Researcher: The target is the photosystem II reaction center protein Psb28 from Anthocerotibacteraceae, with this sequence: MVATIQFVAGINEEAKDIKIRGFRNSPRKTAIFSFETPRARNTANKIERMRLSDEEGSLDVTDVRAQFLNGEFAGVECVYEMLTEPEFERFMRFMERYAEANGLEFGRQ

The starting binder is a nanobody of 112 residues: EVQLVESGGGLVQAGGSLRLSCVASGIIIDLDSMAWYRQPPGNERDWVATIFREWFLYADSVKGRFTVSRDNAKNTLYLQMNSLEPEDTATYYCWDDDDEIWGQGTLVTVSS

Predicted starting complex, target first:
Amino acid sequence: MVATIQFVAGINEEAKDIKIRGFRNSPRKTAIFSFETPRARNTANKIERMRLSDEEGSLDVTDVRAQFLNGEFAGVECVYEMLTEPEFERFMRFMERYAEANGLEFGRQ
Amino acid sequence: EVQLVESGGGLVQAGGSLRLSCVASGIIIDLDSMAWYRQPPGNERDWVATIFREWFLYADSVKGRFTVSRDNAKNTLYLQMNSLEPEDTATYYCWDDDDEIWGQGTLVTVSS
């Protein structure tokens, strides 16, 4: 099963950047995905969720933010909040699979 | 309070290498969630690399050329930059996610 990121079913997206942020006094983690030119563009407007899919199933991200520079569309940012360690571990398994499938440099030290 | 101080920047020819350091100091220091950013002259600050616990992730523009690492005994985050190109010219900043602070920056200039 190939790990994928999609805004619209059947249309694979390729993130420009993926950041992971932790919080010192909390199990909370945040992953921030940035897309410059989503393939799922349409004139009806909004990309409303990002779906992360792999062999274990799907994770849906609804915190999707359009970015504008000088009034012009500049991309999409998706924010995935993880409140527990099991959620984070599930997400990291997705990331390892996605990185392998898409040639991202992601790994453990 | 946490403070971040970058160093190691300078002038280097294309194809060269530099290692940047970011020394963290303060009451509670944890290098578990740190990042490098860069700001090219006249442009916005761009993400370069993240280290989070035992994981690392790189922007496409630097993958295969840059390596982030951490020395917790010295409270120092490193960015090893190899195969430098003129487009890598920027002020490089380290960022601490937990305390939401930036360092002062260190300038890297890559000449052709």

With each chain numbered sequentially, rather than by an antibody scheme, how does this design sit on the target?

Modeller: The structures and binding outcomes here are all predictions, with no experimental measurements behind them. The binder's CDR2 runs along the target's C-terminal strand, with Glu54 and Phe56 making backbone hydrogen bonds to target Gln109 and Gly107. Binder Phe52, Trp55 and Leu57 cover a hydrophobic patch that includes target Ile18, Ile20, Phe88, Met92 and Phe106. The acidic CDR3, from Asp96 to Glu100, faces target Arg21 and Arg24. This design is our reference until a variant betters it.

Researcher: Which direction does affinity move with the binder mutation Trp55Phe?

Modeller: Downward, in the prediction. This CDR2 tryptophan lies against target Phe88 and Met92 on a helix, and Phe106 and Arg108 on the strand. The variant has no reliable pose, so I can only infer that a smaller ring with no polar group suits the site less well.

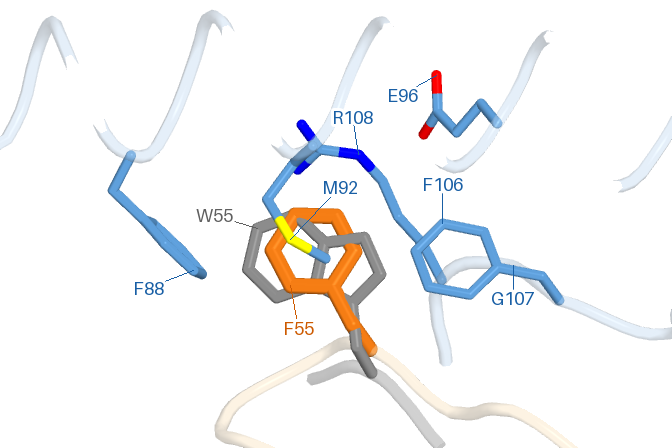
Trp55Phe is shown near target Phe88, Met92, Phe106 and Arg108, with the old side chain gray, the new one orange and target residues blue. These views use one predicted model apiece and draw its polar contacts as dashes; only those that persist from model to model count as bonds in the text.

Researcher: What does Leu57Tyr do to complex formation?

Modeller: Complex formation is predicted to be disfavoured. Leu57 in CDR2 touches target Ile18 and Phe106, and with tyrosine the binder cannot be placed confidently. A bulky ring may fit poorly between those nonpolar side chains.

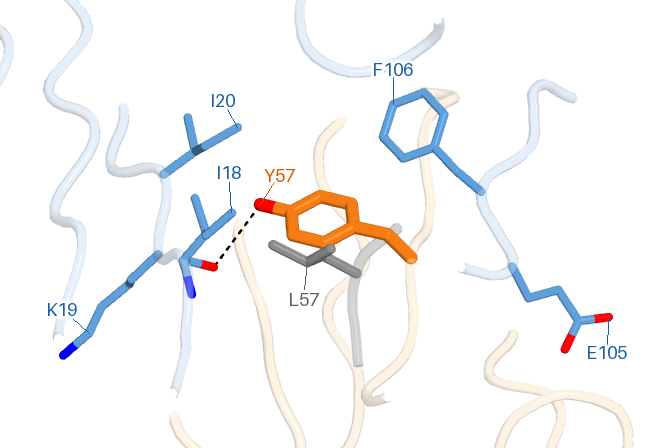
Leu57Tyr is shown with target Ile18, Ile20 and Phe106.

Researcher: Does Phe52His+Glu100Arg favour or disfavour binding?

Modeller: It is expected to disfavour binding. Binder Phe52 contacts target Ile20, Arg21, Gly22, Lys29 and Phe88, while binder Glu100 forms a salt bridge with that same arginine. No dependable pose emerges. Either the more polar ring or the reversed charge could be responsible.

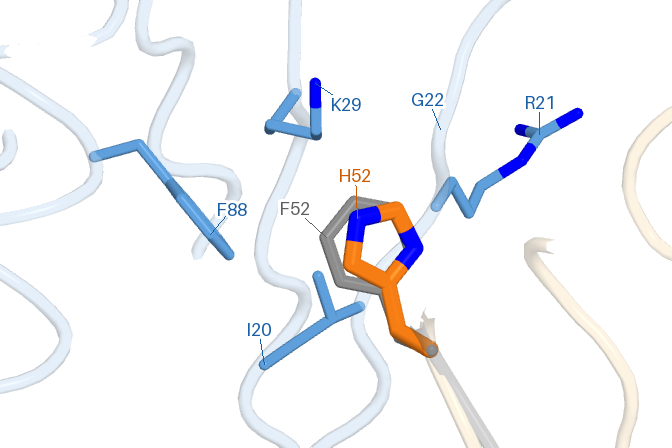
Phe52His is shown with target Ile20, Arg21, Lys29 and Phe88.

Researcher: Which way does affinity go with Arg53Tyr?

Modeller: Predicted affinity falls. Arg53 in CDR2 pairs with target Glu85, although it also sits near the positive charge of target Lys29. The variant's placement is uncertain, but losing the salt bridge plausibly costs more than relieving the repulsion saves.

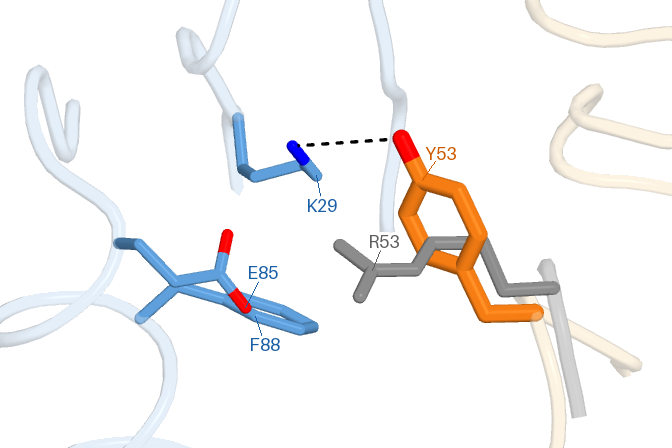
Arg53Tyr is shown with target Lys29, Glu85 and Phe88.

Researcher: Predict the effect of Tyr58Leu+Asp98Glu on complex formation.

Modeller: It is predicted to be favoured, and this variant becomes the reference. In CDR2, Leu58 keeps the tyrosine's contact with target Glu105 and adds a backbone hydrogen bond to it, while binder Phe56 now reaches that glutamate too. In CDR3, Asp98 had hydrogen bonds to the backbone of target Phe23 and Arg24, plus a salt bridge to the latter, whereas Glu98 only grazes this loop. Binder Ser33 also loses its bond to target Gly22. Longer strand pairing may outweigh these losses, but neither mutation can be credited alone.

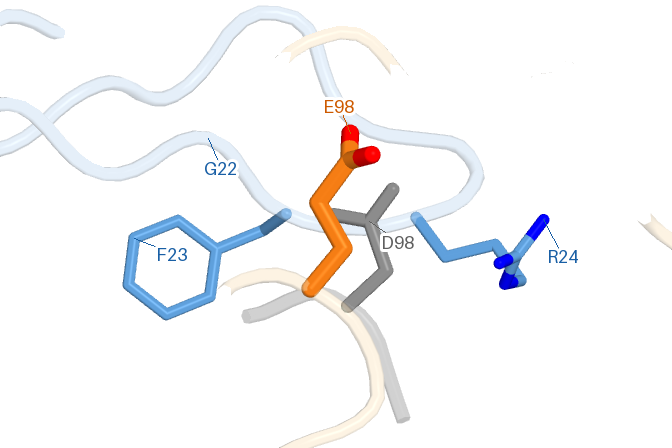
Asp98Glu is shown with target Gly22, Phe23 and Arg24.

Researcher: On that new reference, does Trp55Asp help or hinder binding?

Modeller: It greatly hinders predicted binding. Here the tryptophan covers its hydrophobic site and also hydrogen-bonds to target Glu96. Aspartate yields no trustworthy pose. It would probably leave target Phe88, Met92 and Phe106 poorly covered and bring a negative charge near the glutamate.

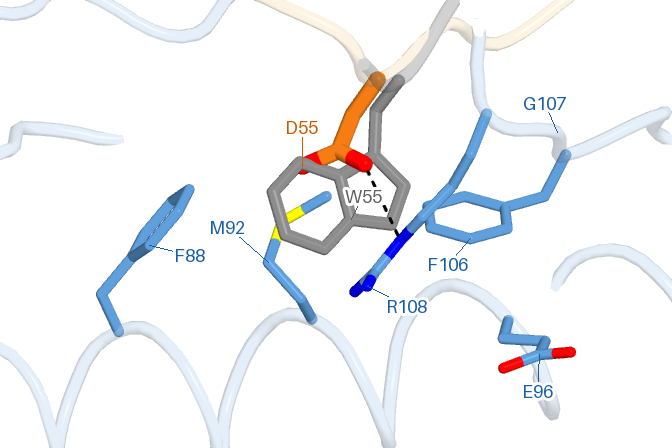
Trp55Asp is shown with target Phe88, Met92, Glu96 and Phe106.

Researcher: Where does affinity move with Glu100Trp?

Modeller: Downward, as computed. Glu100 in CDR3 has a salt bridge to target Arg21, while tryptophan finds no lasting contact. The bridge from binder Glu54 to target Arg108 goes too, so the ring seems to offer nothing in exchange for the lost charge pairing.

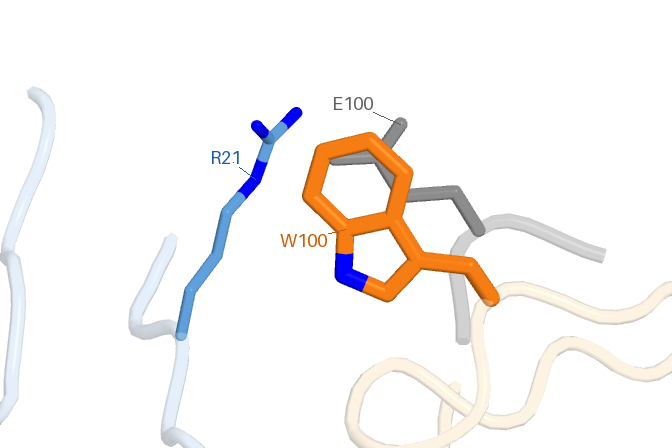
Glu100Trp is shown with target Arg21.

Researcher: How does complex formation respond to Ser33Met?

Modeller: It is predicted to be disfavoured. Ser33 in CDR1 only brushes target Ile20 and Gly22, but light contact need not mean spare room. The methionine variant has no settled pose, perhaps because its longer side chain crowds that strand.

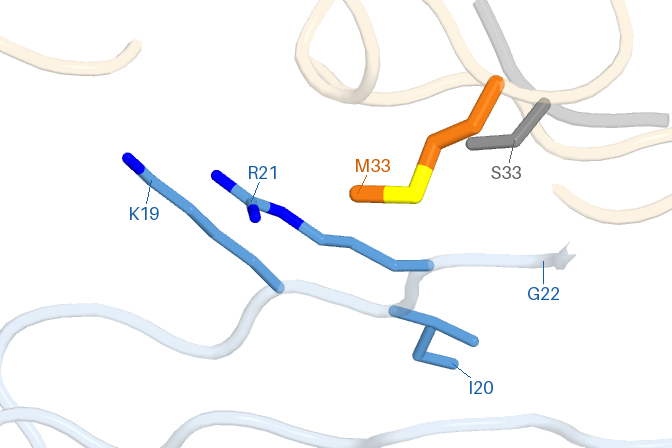
Ser33Met is shown with target Lys19, Ile20, Arg21 and Gly22.

Researcher: Is Phe56Met favourable or unfavourable for binding?

Modeller: Unfavourable, by prediction. Phe56 in CDR2 lies along the target from Glu105 to Gln109. Methionine keeps the backbone hydrogen bond to target Gly107 but loses the packing, which suggests that a flat ring covers this stretch better than a flexible chain.

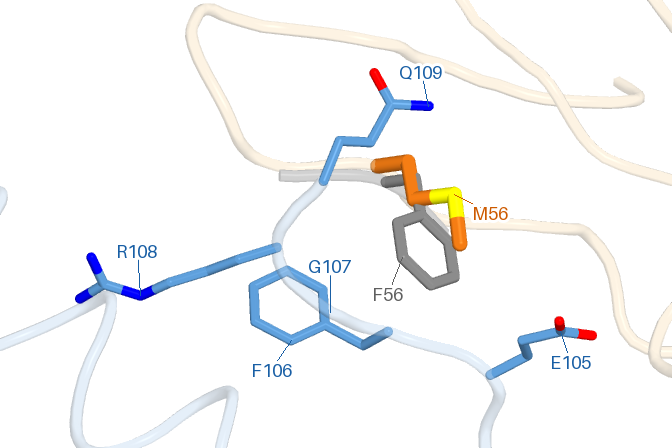
Phe56Met is shown with target Glu105 through Gln109.

Researcher: And which direction does affinity take with Phe56Val?

Modeller: Modelled affinity drops. Again only the backbone bond to target Gly107 survives at this position. Binder Trp55 gains packing against target Glu96 but loses Phe88, and binder Asp32 gains a salt bridge to target Arg24. Valine generally suits strands, yet it seems too short to replace the ring.

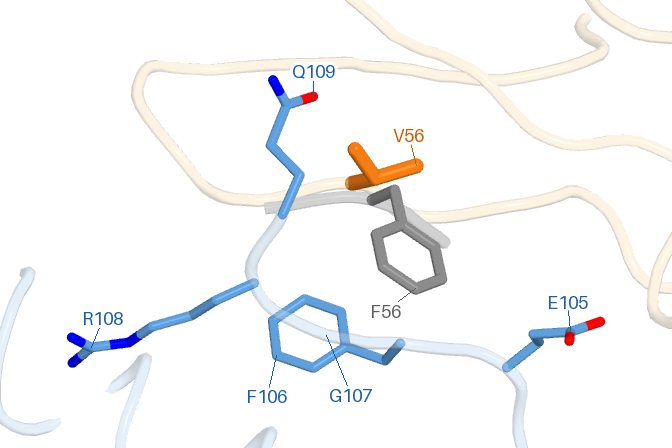
Phe56Val is shown beside target Glu105 through Gln109.

Researcher: What is the outlook for complex formation with Phe56Asn?

Modeller: It is predicted to be strongly disfavoured. Methionine and valine at least preserve the phenylalanine's backbone pairing, whereas asparagine leaves the binder without a credible placement. A small polar residue with little preference for strands may undermine both packing and pairing.

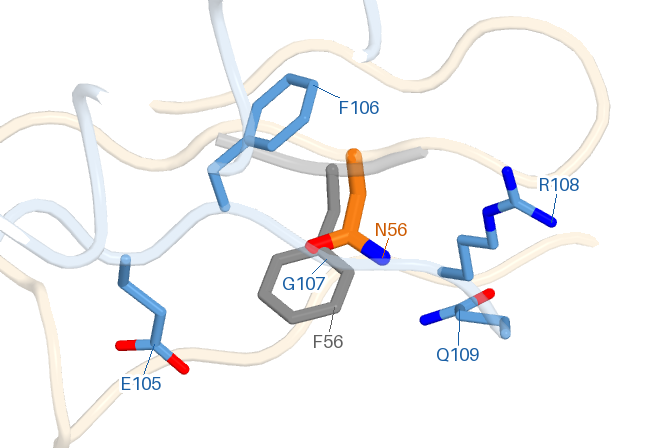
Phe56Asn is shown alongside target Glu105 through Gln109.

Researcher: Does Leu57Phe favour or disfavour binding?

Modeller: It disfavours binding in the prediction. The ring keeps the leucine's contact with target Phe106 and reaches Ile20 and Met95, but gives up Ile18. Binder Phe56 also loses its contact with target Glu105. The extra bulk may shift the neighbouring strand, which would fit the tyrosine result.

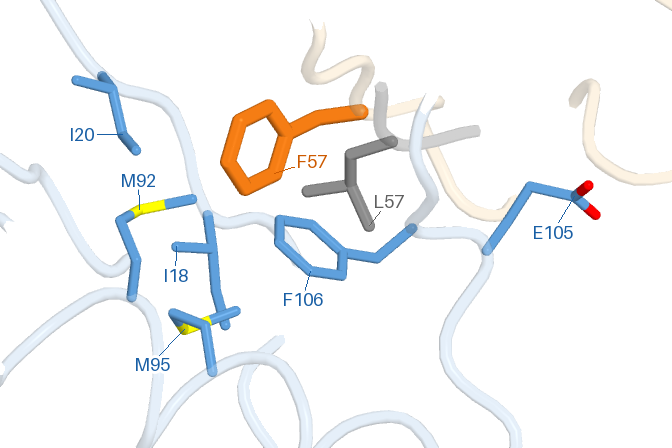
Leu57Phe is shown with target Ile18, Ile20, Met95 and Phe106.

Researcher: Which way does Leu58Met move affinity?

Modeller: Predicted affinity stays about where it is, and the reference keeps leucine. Both residues touch target Glu105 and pair with its backbone. New contacts from binder Arg53 to target Phe88 and from binder Leu57 to target Leu104 bring no clear gain. The backbone bond may matter more than which of these side chains is present.

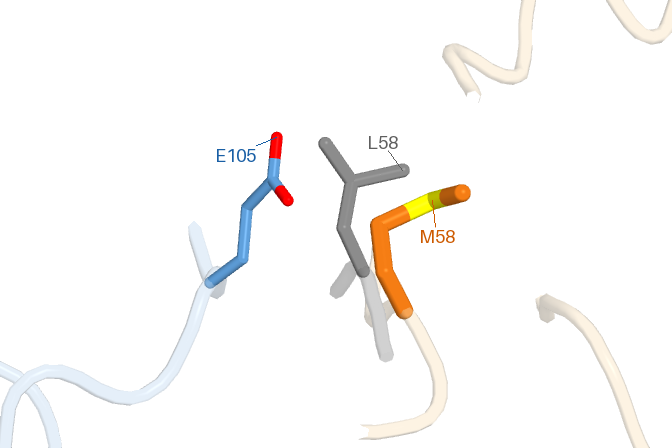
Leu58Met is shown with target Glu105.

Researcher: Predict the outcome of Trp55Tyr for complex formation.

Modeller: Complex formation is predicted to be favoured, so Tyr55 joins the reference. It retains packing against target Phe88, Met92, Phe106 and Arg108, without the tryptophan's hydrogen bond to Glu96. Binder Ser33 regains its bond to target Gly22, and framework Tyr37 gains one to target Asp17. Against that, binder Glu54 and Lys63 lose their polar links to target Arg108 and Gly103, and binder Glu44 nears the like charge of target Glu36. A ring with a polar tip may let the binder seat better, though the contacts do not explain why tyrosine and phenylalanine differ.

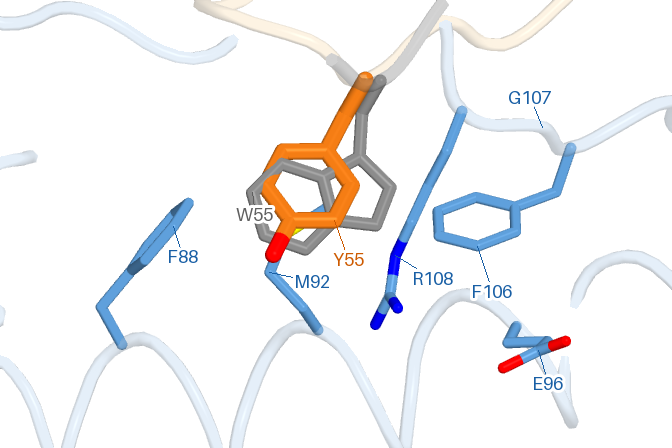
Trp55Tyr is shown with target Phe88, Met92, Glu96, Phe106 and Arg108.

Researcher: Does Glu54Asn work for or against binding?

Modeller: Heavily against, according to the prediction. Asparagine keeps this CDR2 position's backbone bond to target Gln109 but loses the contact with Arg108. Elsewhere, binder Tyr37 loses its bond to target Asp17, while binder Trp47 gains contacts with target Ile18 and Lys19. A long acidic side chain probably suits the arginine, but these mixed changes hardly explain so large a drop.

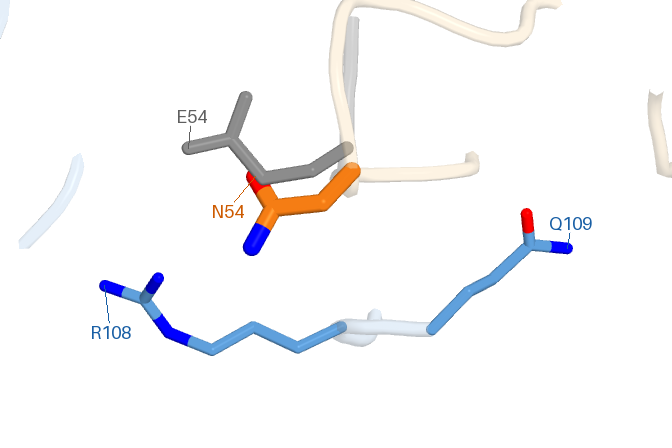
Glu54Asn is shown with target Arg108 and Gln109.

Researcher: In which direction does Asp97Phe+Asp99Arg take affinity?

Modeller: Downward, as modelled. In CDR3, Asp97 touches target Lys19 and has both a salt bridge and a backbone hydrogen bond to Arg21. Phenylalanine loses both bonds while extending the packing to target Ile20 and Ile32. Binder Arg99 replaces a salt bridge to target Arg24 with a like charge. Repulsion is a plausible cause, but the two effects cannot be separated.

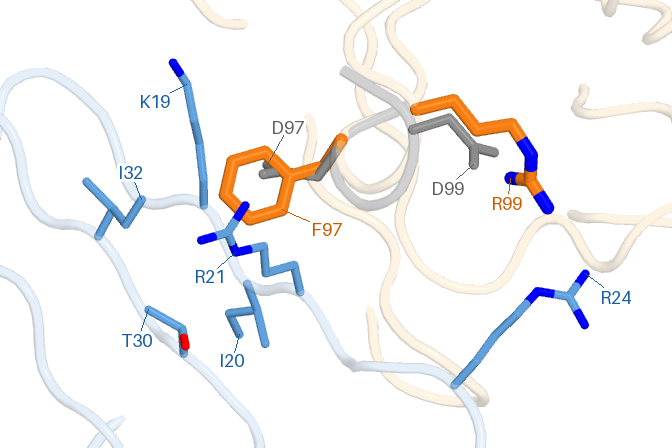
Asp97Phe+Asp99Arg is shown with target Lys19, Arg21, Arg24 and Ile32.

Researcher: What happens to complex formation with Asp97Trp?

Modeller: It is predicted to be strongly disfavoured. Tryptophan touches only target Lys19, giving up all of the aspartate's contacts with Arg21. Binder Ser33 switches its hydrogen bond from target Gly22 to Ile20, and binder Tyr37 lets go of target Asp17. The ring may be too large to fit without displacing its neighbours.

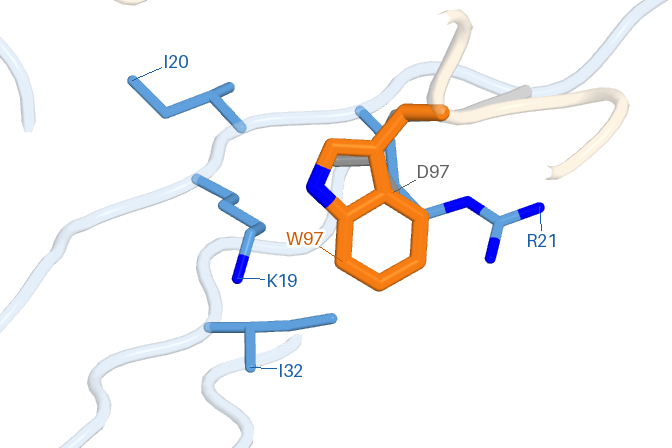
Asp97Trp is shown with target Lys19, Ile20, Arg21 and Ile32.

Researcher: Does Asp97Ile favour or disfavour binding?

Modeller: It is predicted to favour binding, and it becomes the reference. Isoleucine gives up the aspartate's bonds but still rests against target Lys19 and Arg21. The backbone of binder Glu98 now hydrogen-bonds to that arginine, while binder Glu100 stops packing against it. Lysine and arginine have long hydrocarbon stems, which a compact nonpolar side chain may cover well enough to repay a lost salt bridge.

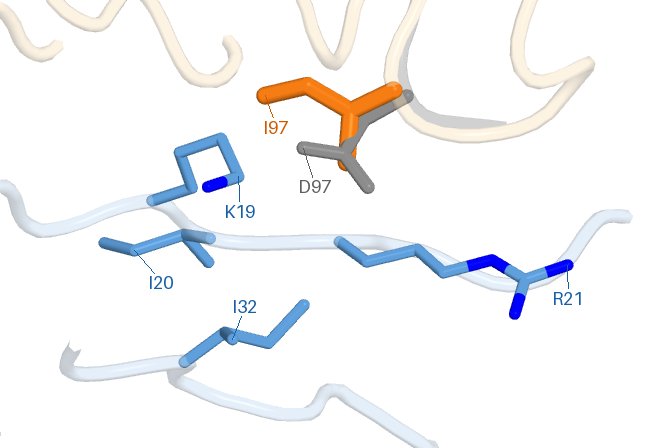
Asp97Ile is shown with target Lys19, Ile20, Arg21 and Ile32.

Researcher: Which design is best overall?

Modeller: The one carrying Trp55Tyr+Tyr58Leu+Asp97Ile+Asp98Glu. It is predicted to bind far better than the start, and its interface is modelled with confidence. Its sequence is: EVQLVESGGGLVQAGGSLRLSCVASGIIIDLDSMAWYRQPPGNERDWVATIFREYFLLADSVKGRFTVSRDNAKNTLYLQMNSLEPEDTATYYCWDIEDEIWGQGTLVTVSS

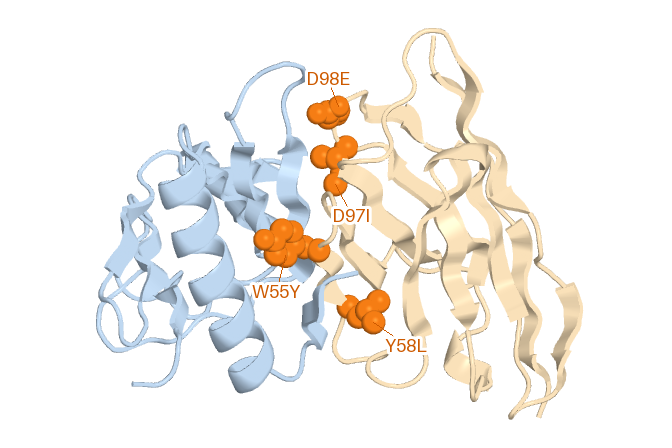
The whole final complex is shown with the target pale blue, the binder pale orange and the side chains that differ from the start as orange spheres.

Researcher: So what does this target want from a binder?

Modeller: The predictions favour a CDR2 whose backbone pairs with the target's C-terminal stretch through binder positions 54, 56 and 58. They prefer glutamate at 54 beside target Arg108, phenylalanine at 56, and leucine or methionine at 58. Over the hydrophobic patch they favour tyrosine at 55, ahead of tryptophan, and leucine at 57. Binder Phe52 adds packing there, and binder Arg53 pairs with target Glu85.

In CDR3, they favour isoleucine at 97 against target Lys19 and Arg21, with acidic residues following it. Binder Glu98 and Asp99 both form salt bridges to target Arg24 in the final model, although neither is varied alone.

They argue against phenylalanine or aspartate at binder position 55, removing the ring at 56, adding a ring at 53, 57 or 100, asparagine at 54, methionine at 33 and tryptophan at 97. Positive charges facing the target's arginines also look unfavourable, though that evidence comes only from paired mutations.